# Side-chain edits in a minibinder for an SseB-like protein

The target is a type III secretion system SseB-like protein from Pseudonocardiaceae. Its binding site centres on an exposed strand, flanked by nonpolar side chains, short helices and loops rich in proline and acidic residues.

Target sequence: MPSDQWVFLVDPAWEPAADGQNPPAEAVVGGWLLVDGAVCRFEPNPDYEPPTPESATDAVDAALRTEADPDALFAVIRESEFGVALDEHQRPLIAPGPDDAPSLLVTTAPGHRARVRAEAWRVVNAEELAGLLAKHEVDALVNPGASTSTRLPAAMVADAAIHPAG

The starting minibinder has 66 residues, forming one strand and three helices.

Starting sequence: SNFVFLSRDINVVRKILEELAKLMRENVDSDEELARRAAKTLEEKGYEFMVPPDATDEMIRKRLGR

Folding the sequences together gives this model.
Amino acid sequence: MPSDQWVFLVDPAWEPAADGQNPPAEAVVGGWLLVDGAVCRFEPNPDYEPPTPESATDAVDAALRTEADPDALFAVIRESEFGVALDEHQRPLIAPGPDDAPSLLVTTAPGHRARVRAEAWRVVNAEELAGLLAKHEVDALVNPGASTSTRLPAAMVADAAIHPAG
Amino acid sequence: SNFVFLSRDINVVRKILEELAKLMRENVDSDEELARRAAKTLEEKGYEFMVPPDATDEMIRKRLGR
């Protein structure tokens, strides 16, 4: 029988009321399944709703907020999916970022989409995102309009997409 | 009983994943022994993580569709 294990990410902003208190299911952002030593794609917890603006929305957002080690950030990006905003011609939305540099508009979780005026959304993995950023010669503007919005350099996404699993 | 590993710290989550993957490739005989060895190694290295009761594990697994 193949060996399966789950490893879950708890919202970094969640605080136990007492030492040793286990988090409730609603504090679990999502997790990774390991099958025979292979780490699968990040699985969002469908019951997770960030309780405050300080709470992470997903694994990539958590890694960015907490300034995770580079290897951890690369692995999480490689193992995640992103929403790419599209215009009325189904092309990636490219708009000025905070520094006026043209940026491809990207979300790490569906909850961030309301802040972006987009005609449609396309779900991509890291390799596909890296390809789009390279094609259009832009960086990604992650979670536009969120207080934690940040620029994700095209080179970083490209490096993450080819980063060996653990 | 099965163990489920949780952490608020994504760096620790990655270390847990690495240790478990290594032990799985070493062909450990049971899931329970794999979890115990992983937990021991991670605790010795000073990582903070949680291993909730089986009932919590089952509830989380059901929510994730696994």
């Amino acid at each position: 029988m193949p060996s399966d294990q789950w490893v879950f990410l708890v919202d970094p902003a969640w605080e136990p009321a007492a030492d040793g208190q286990n988090p409730p299911a609603e504090a679990v952002v999502g997790g990774w399944l390991l099958v025979d030593g292979a780490v699968c794609r990040f699985e969002p917890n469908p019951d997770y709703e960030p309780p405050t603006p300080e709470s992470a929305t997903d694994a990539v957002d958590a890694a960015l907020r907490t300034e995770a080690d580079p290897d951890a950030l690369f692995a999480v990006i490689r193992e995640s999916e992103f929403g790419v905003a599209l215009d009325e011609h189904q092309r990636p939305l490219i708009a000025p970022g905070p520094d006026d540099a043209p940026s491809l508009l990207v979300t790490t979780a569906p909850g961030h989409r309301a802040r972006v005026r987009a005609e449609a959304w396309r779900v991509v993995n890291a390799e596909e995102l890296a390809g789009l950023l390279a094609k259009h010669e832009v960086d990604a503007l992650v979670n536009p309009g969120a207080s934690t919005s940040t620029r994700l350099p095209a080179a970083m996404v490209a490096d993450a997409a080819i980063h060996p699993a653990g | 009983s099965n163990f489920v590993f949780l952490s608020r710290d994504i760096n620790v989550v990655r270390k847990i994943l690495e240790e478990l993957a290594k032990l799985m490739r070493e062909n450990v005989d049971s899931d329970e022994e794999l979890a115990r060895r992983a937990a021991k190694t991670l605790e010795e290295k000073g990582y903070e993580f949680m291993v909730p009761p089986d009932a919590t594990d089952e509830m989380i697994r059901k929510r994730l569709g696994r």

All structures and binding outcomes described here come from computational prediction, not from measurement. Each variant edits the binder and is compared with the running best, initially the starting design.

## Asn11Val/Ile60Leu

Q: In the binder's first helix, Asn11 touches target Ala68 and hydrogen-bonds to the backbone of target Asp69. In the third, Ile60 rests on target Phe8. What does Asn11Val/Ile60Leu do?

A: The modelled interface improves, and both edits enter the running best. Val11 only grazes target Asp69, Leu60 stays on Phe8, and binder Ile10 trades target Ala59 for Trp32 and Ala62. Better seating of the first helix may outweigh the lost hydrogen bond, but neither edit can be credited alone.

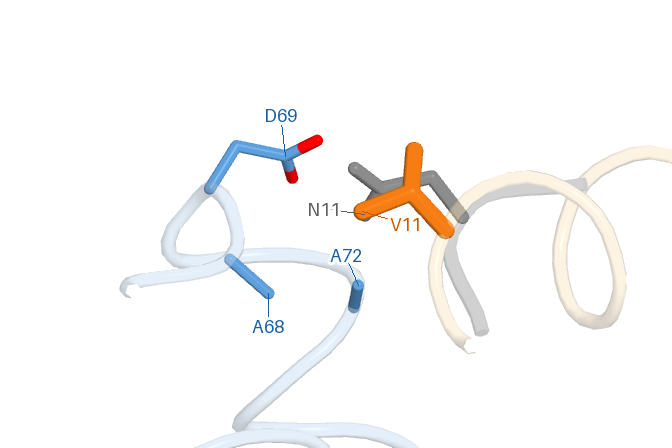
Asn11Val, with the old side chain gray, the new one orange, and target Ala68, Asp69 and Ala72 blue. Each close-up shows one of several predicted models, with close polar atoms joined by dashes; the text follows the consensus of the predictions, so the two can differ.

## Leu60Met

Q: Binder Leu60 lies against target Phe8. How does the longer side chain of Leu60Met fare?

A: Predicted binding is about the same, so leucine stays. Methionine also reaches target Ala25, Val28 and Asn45, but the cost of ordering a flexible chain may cancel that gain.

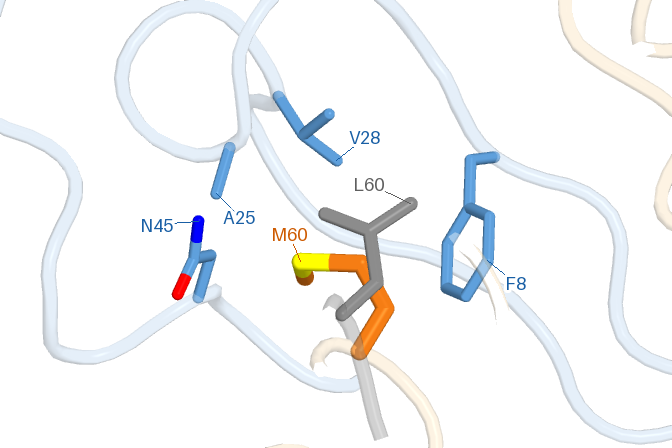
Leu60Met beside target Phe8, Ala25, Val28 and Asn45.

## Val13Ile/Met50Leu

Q: First-helix Val13 meets target Leu9 and Trp32, while Met50, in a binder loop, meets target Pro23. What comes of Val13Ile/Met50Leu?

A: The modelled interface holds level, and neither edit is kept. Ile13 adds target Val7, whereas Leu50 only brushes Gln21 and Pro23. The edits may each be neutral or may offset one another.

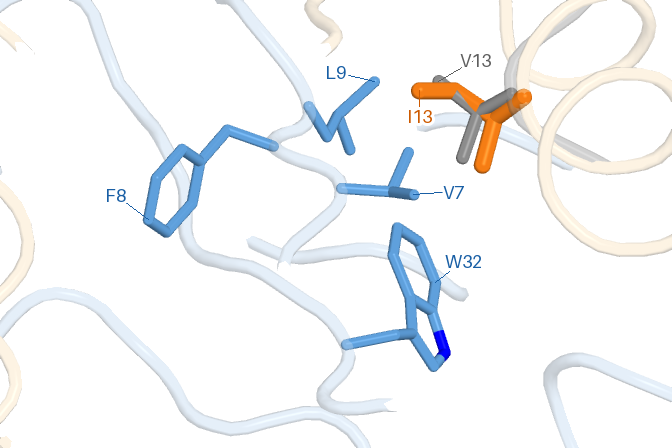
Val13Ile among target Val7, Phe8, Leu9 and Trp32.

## Ile16Trp

Q: Ile16, on the binder's first helix, contacts target Val7. What happens with Ile16Trp?

A: The variant is predicted to bind more weakly and is dropped. Tryptophan still contacts only Val7, while binder Val13 loses target Leu9 and binder Asp31 loses its hydrogen bond to target Gln5. The bulky ring probably shifts the helix.

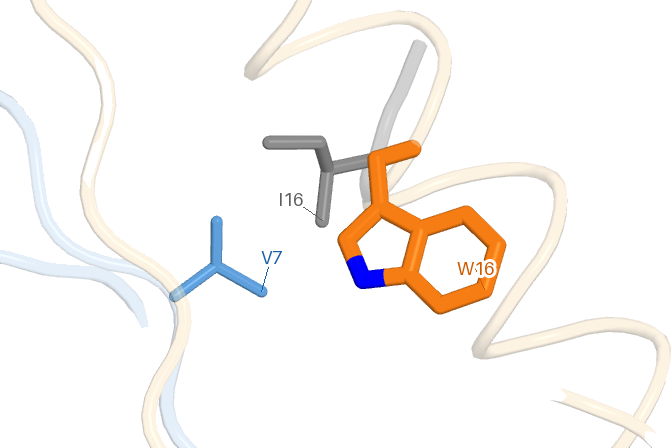
Ile16Trp next to target Val7.

## Arg8Lys/Val13Met

Q: Just past the binder's strand, Arg8 lies on target Val10 and Trp14, hydrogen-bonds to the Trp14 backbone and forms a salt bridge with Glu15. Binder Val13 touches target Leu9 and Trp32. What follows from Arg8Lys/Val13Met?

A: The modelled interface deteriorates sharply, and both edits are discarded. Lys8 keeps the polar interactions but trades packing on target Trp14 for Pro12, and Met13 spreads onto target Val7 and Phe8. Lost packing on the tryptophan or crowding beside the target strand could be responsible.

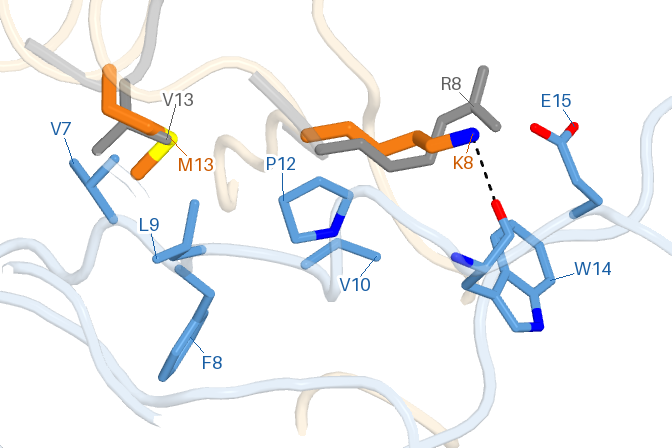
Arg8Lys/Val13Met with target Val7 to Val10, Pro12, Trp14 and Glu15.

## Arg66Glu

Q: The binder's terminal Arg66 skims target Trp6 and Leu33. Does reversing its charge with Arg66Glu matter?

A: Predicted binding hardly changes, and arginine remains. Glu66 makes no stable target contact, suggesting that this terminal side chain contributes little.

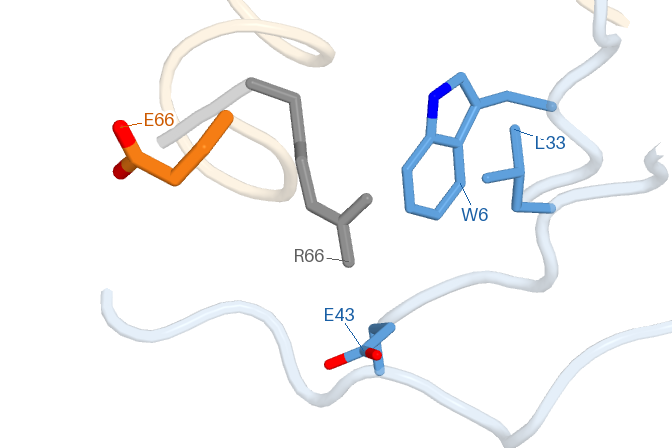
Arg66Glu near target Trp6, Leu33 and Glu43.

## Asn2His/Leu20Ile

Q: Binder Asn2, in the opening loop, grazes target Ser3 and Asp4, and first-helix Leu20 grazes target Val7 and Leu34. What does Asn2His/Leu20Ile bring?

A: The variant is predicted to bind about as well and is not adopted. His2 has no lasting contact, while Ile20 settles against target Gln5 and Leu34. These modest peripheral changes apparently add up to little.

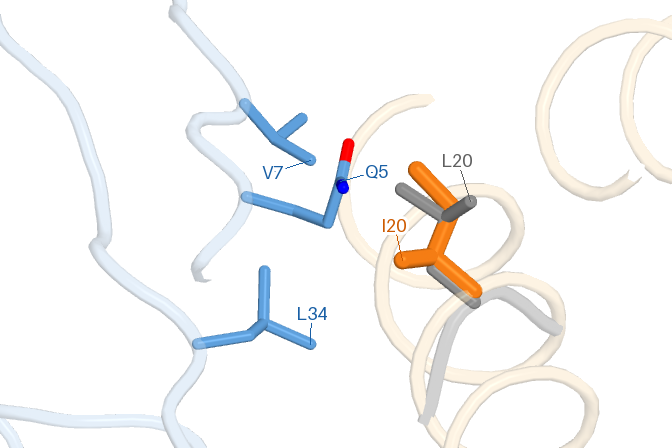
Leu20Ile with target Gln5, Val7 and Leu34.

## Met50His

Q: The binder's loop residue Met50 leans on target Pro23. How does the more polar Met50His compare?

A: The modelled interface is no better or worse, so methionine stays. Histidine keeps Pro23 and hydrogen-bonds to the backbone of target Gln21, a bond that may merely replace one with water.

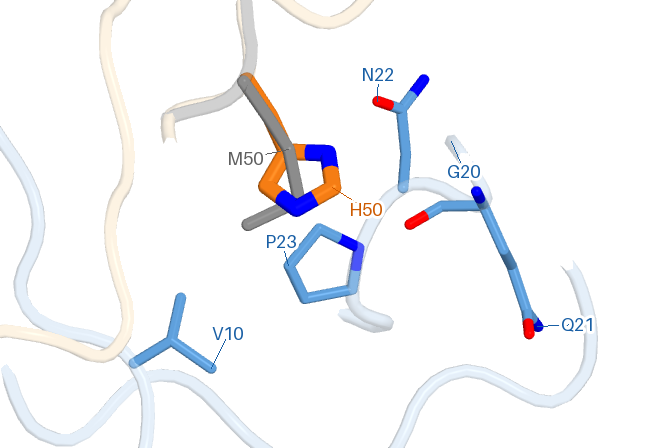
Met50His beside target Val10 and Gly20 to Pro23.

## Asp9Met/Leu34Ala

Q: Binder Asp9, just before the first helix, lightly touches target Leu9. Binder Leu34, in the second helix, rests on target Pro2 and Gln5. What results from Asp9Met/Leu34Ala?

A: Predicted binding is far weaker, and the pair is rejected. No reliable bound arrangement emerges, so contacts cannot explain why. Aspartate may stabilize the start of its helix, and leucine may support the fold as well as the interface.

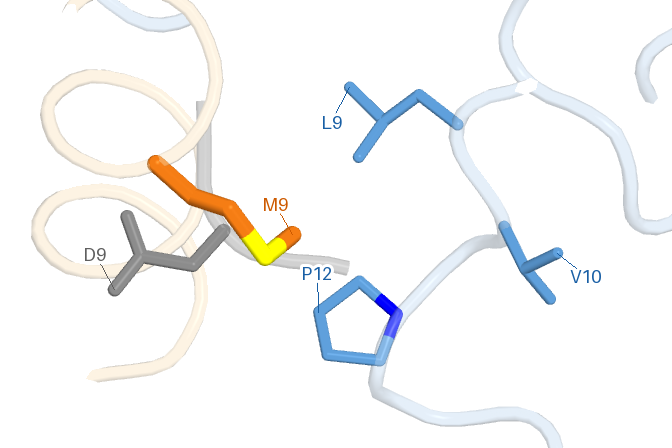
Asp9Met with target Leu9, Val10 and Pro12.

## Asp9Leu

Q: Binder Asp9 has only that light contact with target Leu9. What does Asp9Leu do alone?

A: This variant is also predicted to bind far more weakly, and aspartate stays. Again the binder cannot be placed with confidence. Aspartate often caps a helix by accepting backbone hydrogen bonds, which neither leucine nor methionine can do, so a structural role would fit both variants.

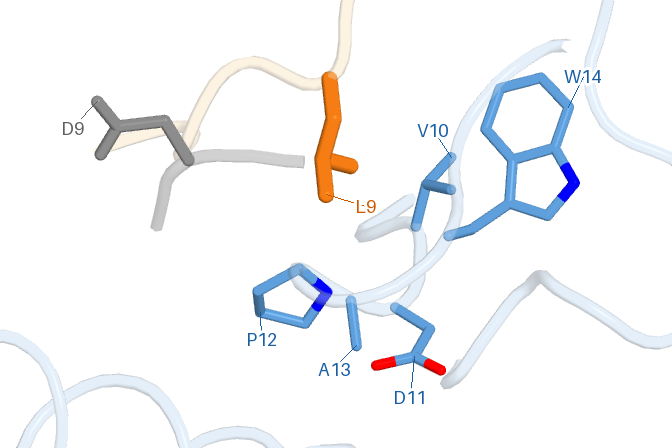
Asp9Leu, laid onto the earlier design's pose, with target Val10 to Trp14.

## Leu17Phe/Asp29Leu

Q: First-helix Leu17 sits among target Val7, Trp32, Leu34 and Val39, and the binder's loop residue Asp29 skims target Met1. How does Leu17Phe/Asp29Leu turn out?

A: The modelled interface deteriorates greatly, and neither edit is retained. Phe17 has the same neighbours, Leu29 has no steady partner, and binder Arg25 and Asp31 lose hydrogen bonds to the target backbone at Gly37 and Ser3. The ring may overfill its pocket, though losing the loop's aspartate could also matter.

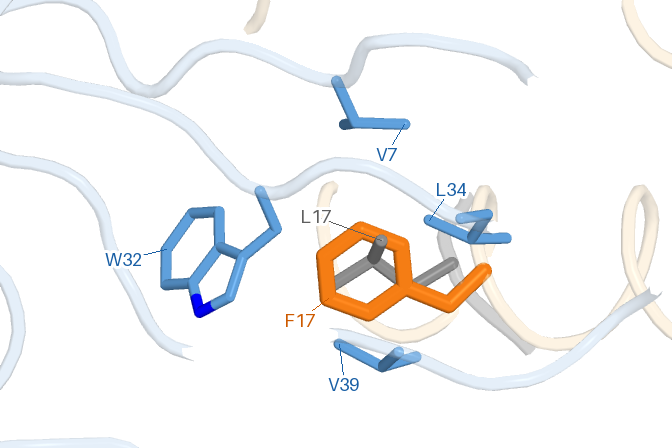
Leu17Phe among target Val7, Trp32, Leu34 and Val39.

## Arg63Lys

Q: Arg63, in the binder's third helix, brushes target Asn45, Pro46 and Asp47. What is the effect of Arg63Lys?

A: Predicted binding is essentially unchanged, and the running best stands. Lys63 forms a salt bridge with target Asp47, but such pairs probably earn little when exposed to water.

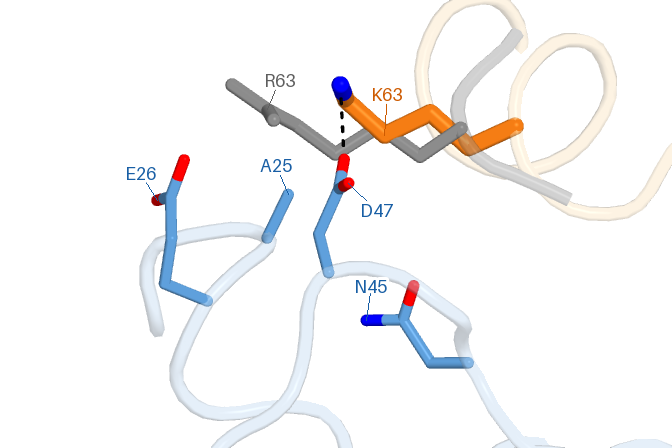
Arg63Lys with target Ala25, Glu26, Asn45 and Asp47.

## Ala21Tyr

Q: Ala21, on the binder's first helix, lies against target Gly37. What does Ala21Tyr change?

A: The variant is predicted to bind more weakly, so alanine stays. Tyrosine finds no partner beyond Gly37, and binder Arg25 loses its hydrogen bond to that residue's backbone. A small side chain likely lets the helix approach this loop closely.

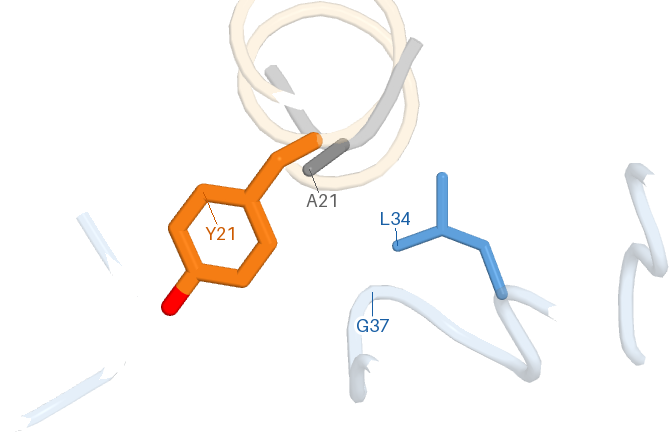
Ala21Tyr beside target Leu34 and Gly37.

## Ile10Tyr

Q: At the start of the first helix, Ile10 contacts target Leu9, Trp32, Ala62, Ala63 and Val76. How does Ile10Tyr fare?

A: The modelled interface comes out about even, and isoleucine is retained. Tyrosine gives up target Leu9 but reaches Ala68 and Ala72, hydrogen-bonding to the latter's backbone. This pocket seems to have room for a ring without rewarding it.

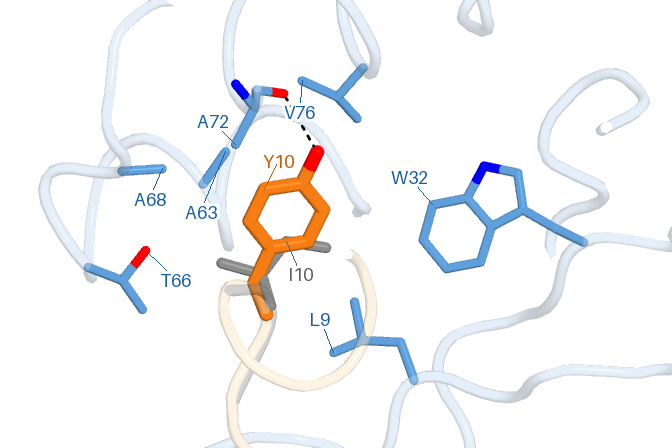
Ile10Tyr among target Leu9, Trp32, Ala63, Ala68, Ala72 and Val76.

## Ser7Asp/Arg63Lys

Q: Ser7, in the binder's strand, pairs backbone to backbone with target Phe8 and Val10, while binder Arg63 skims target Asn45 to Asp47. What comes of Ser7Asp/Arg63Lys?

A: Predicted binding falls steeply, and the variant is set aside. Lys63 again bridges to target Asp47, but Asp7 loses the strand pairing. Since Arg63Lys alone is neutral, Ser7Asp is the likely cause: aspartate suits strands poorly, and its charge is costly to bury.

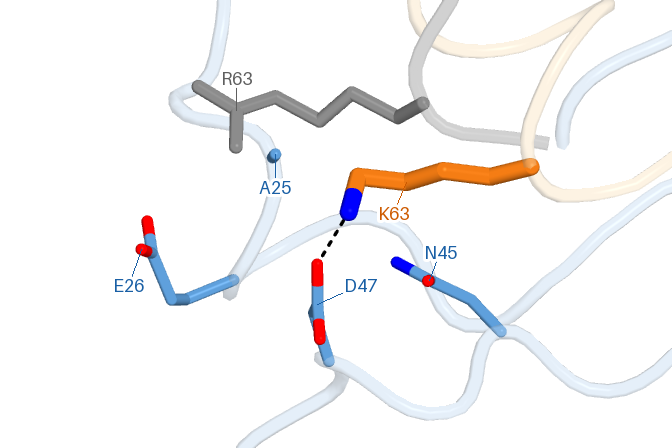
Arg63Lys in this variant, near target Ala25, Glu26, Asn45 and Asp47.

## Arg63Tyr

Q: Binder Arg63 still grazes target Asn45, Pro46 and Asp47. What happens with Arg63Tyr?

A: The variant is predicted to bind more tightly and becomes the running best. Tyrosine lies against target Phe8, Pro23, Ala25 and Val28 and hydrogen-bonds to the Pro23 backbone. Binder Phe5 also gains backbone pairing with target Trp6. A rigid ring covering this nonpolar patch plausibly offers more than arginine or lysine does near the acidic loop.

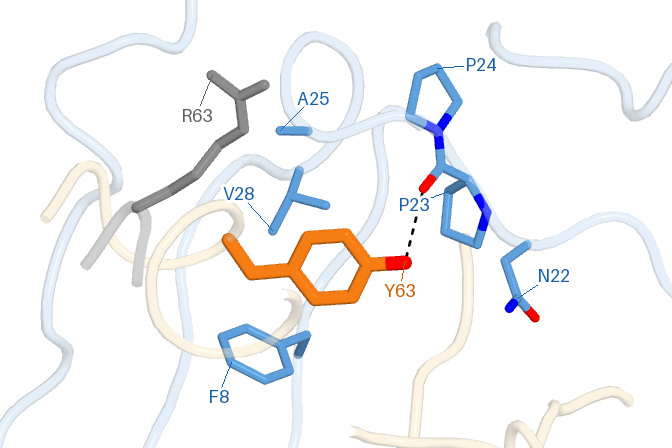
Arg63Tyr, with the old binder laid onto the new pose, beside target Phe8, Pro23, Ala25 and Val28.

## Phe3His/Arg8Leu

Q: Binder Phe3, ahead of the strand, brushes target Gln5 and Trp6. Binder Arg8 engages target Val10, Pro12, Trp14 and Glu15. What does Phe3His/Arg8Leu do?

A: The modelled interface deteriorates severely, and neither edit is kept. The binder sits differently, with neither new residue in stable contact. Leucine cannot supply arginine's salt bridge or side-chain hydrogen bond, a plausible cause, although Phe3His may contribute.

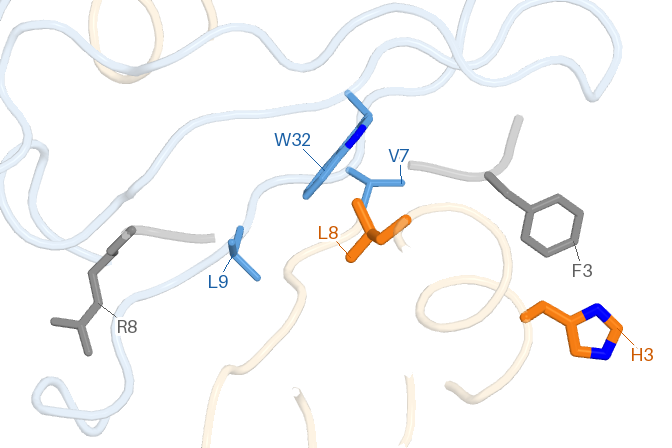
Phe3His/Arg8Leu, with the old binder laid onto the new pose, near target Val7, Leu9 and Trp32.

## Asn11Val/Ile60Leu/Arg63Tyr and what the target wants

The overall best design carries Asn11Val/Ile60Leu/Arg63Tyr. It is predicted to bind far more tightly than the start, with a confidently modelled interface.

Final sequence: SNFVFLSRDIVVVRKILEELAKLMRENVDSDEELARRAAKTLEEKGYEFMVPPDATDEMLRKYLGR

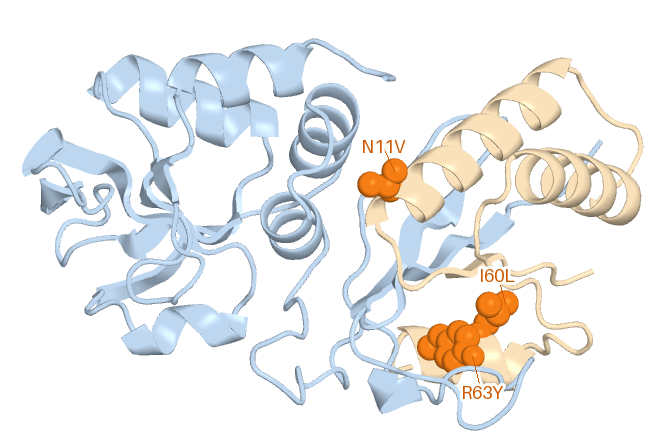
The final complex, with the target pale blue, the binder pale orange and the side chains of Asn11Val/Ile60Leu/Arg63Tyr as orange spheres.

The predictions favor a binder whose Phe5 and Ser7 pair with the target strand from Trp6 to Val10, followed by Arg8 reaching target Trp14 and Glu15, and Asp9 as a possible helix cap. On one side of that strand, they favor moderately sized aliphatic residues at binder positions 10, 13, 16 and 17, covering target Val7, Leu9 and Trp32, with a small residue at 21. On the other, they favor binder Leu60, Tyr63 and Leu64 around target Phe8, with the tyrosine also bonding to the backbone of target Pro23.

They disfavor large rings at binder positions 16 and 21, and possibly 17, as well as aspartate at 7 and nonpolar replacements at 9. Replacing binder Arg8 looks risky, though it is only changed alongside other edits. An extra salt bridge or hydrogen bond at the rim brings little predicted benefit by itself.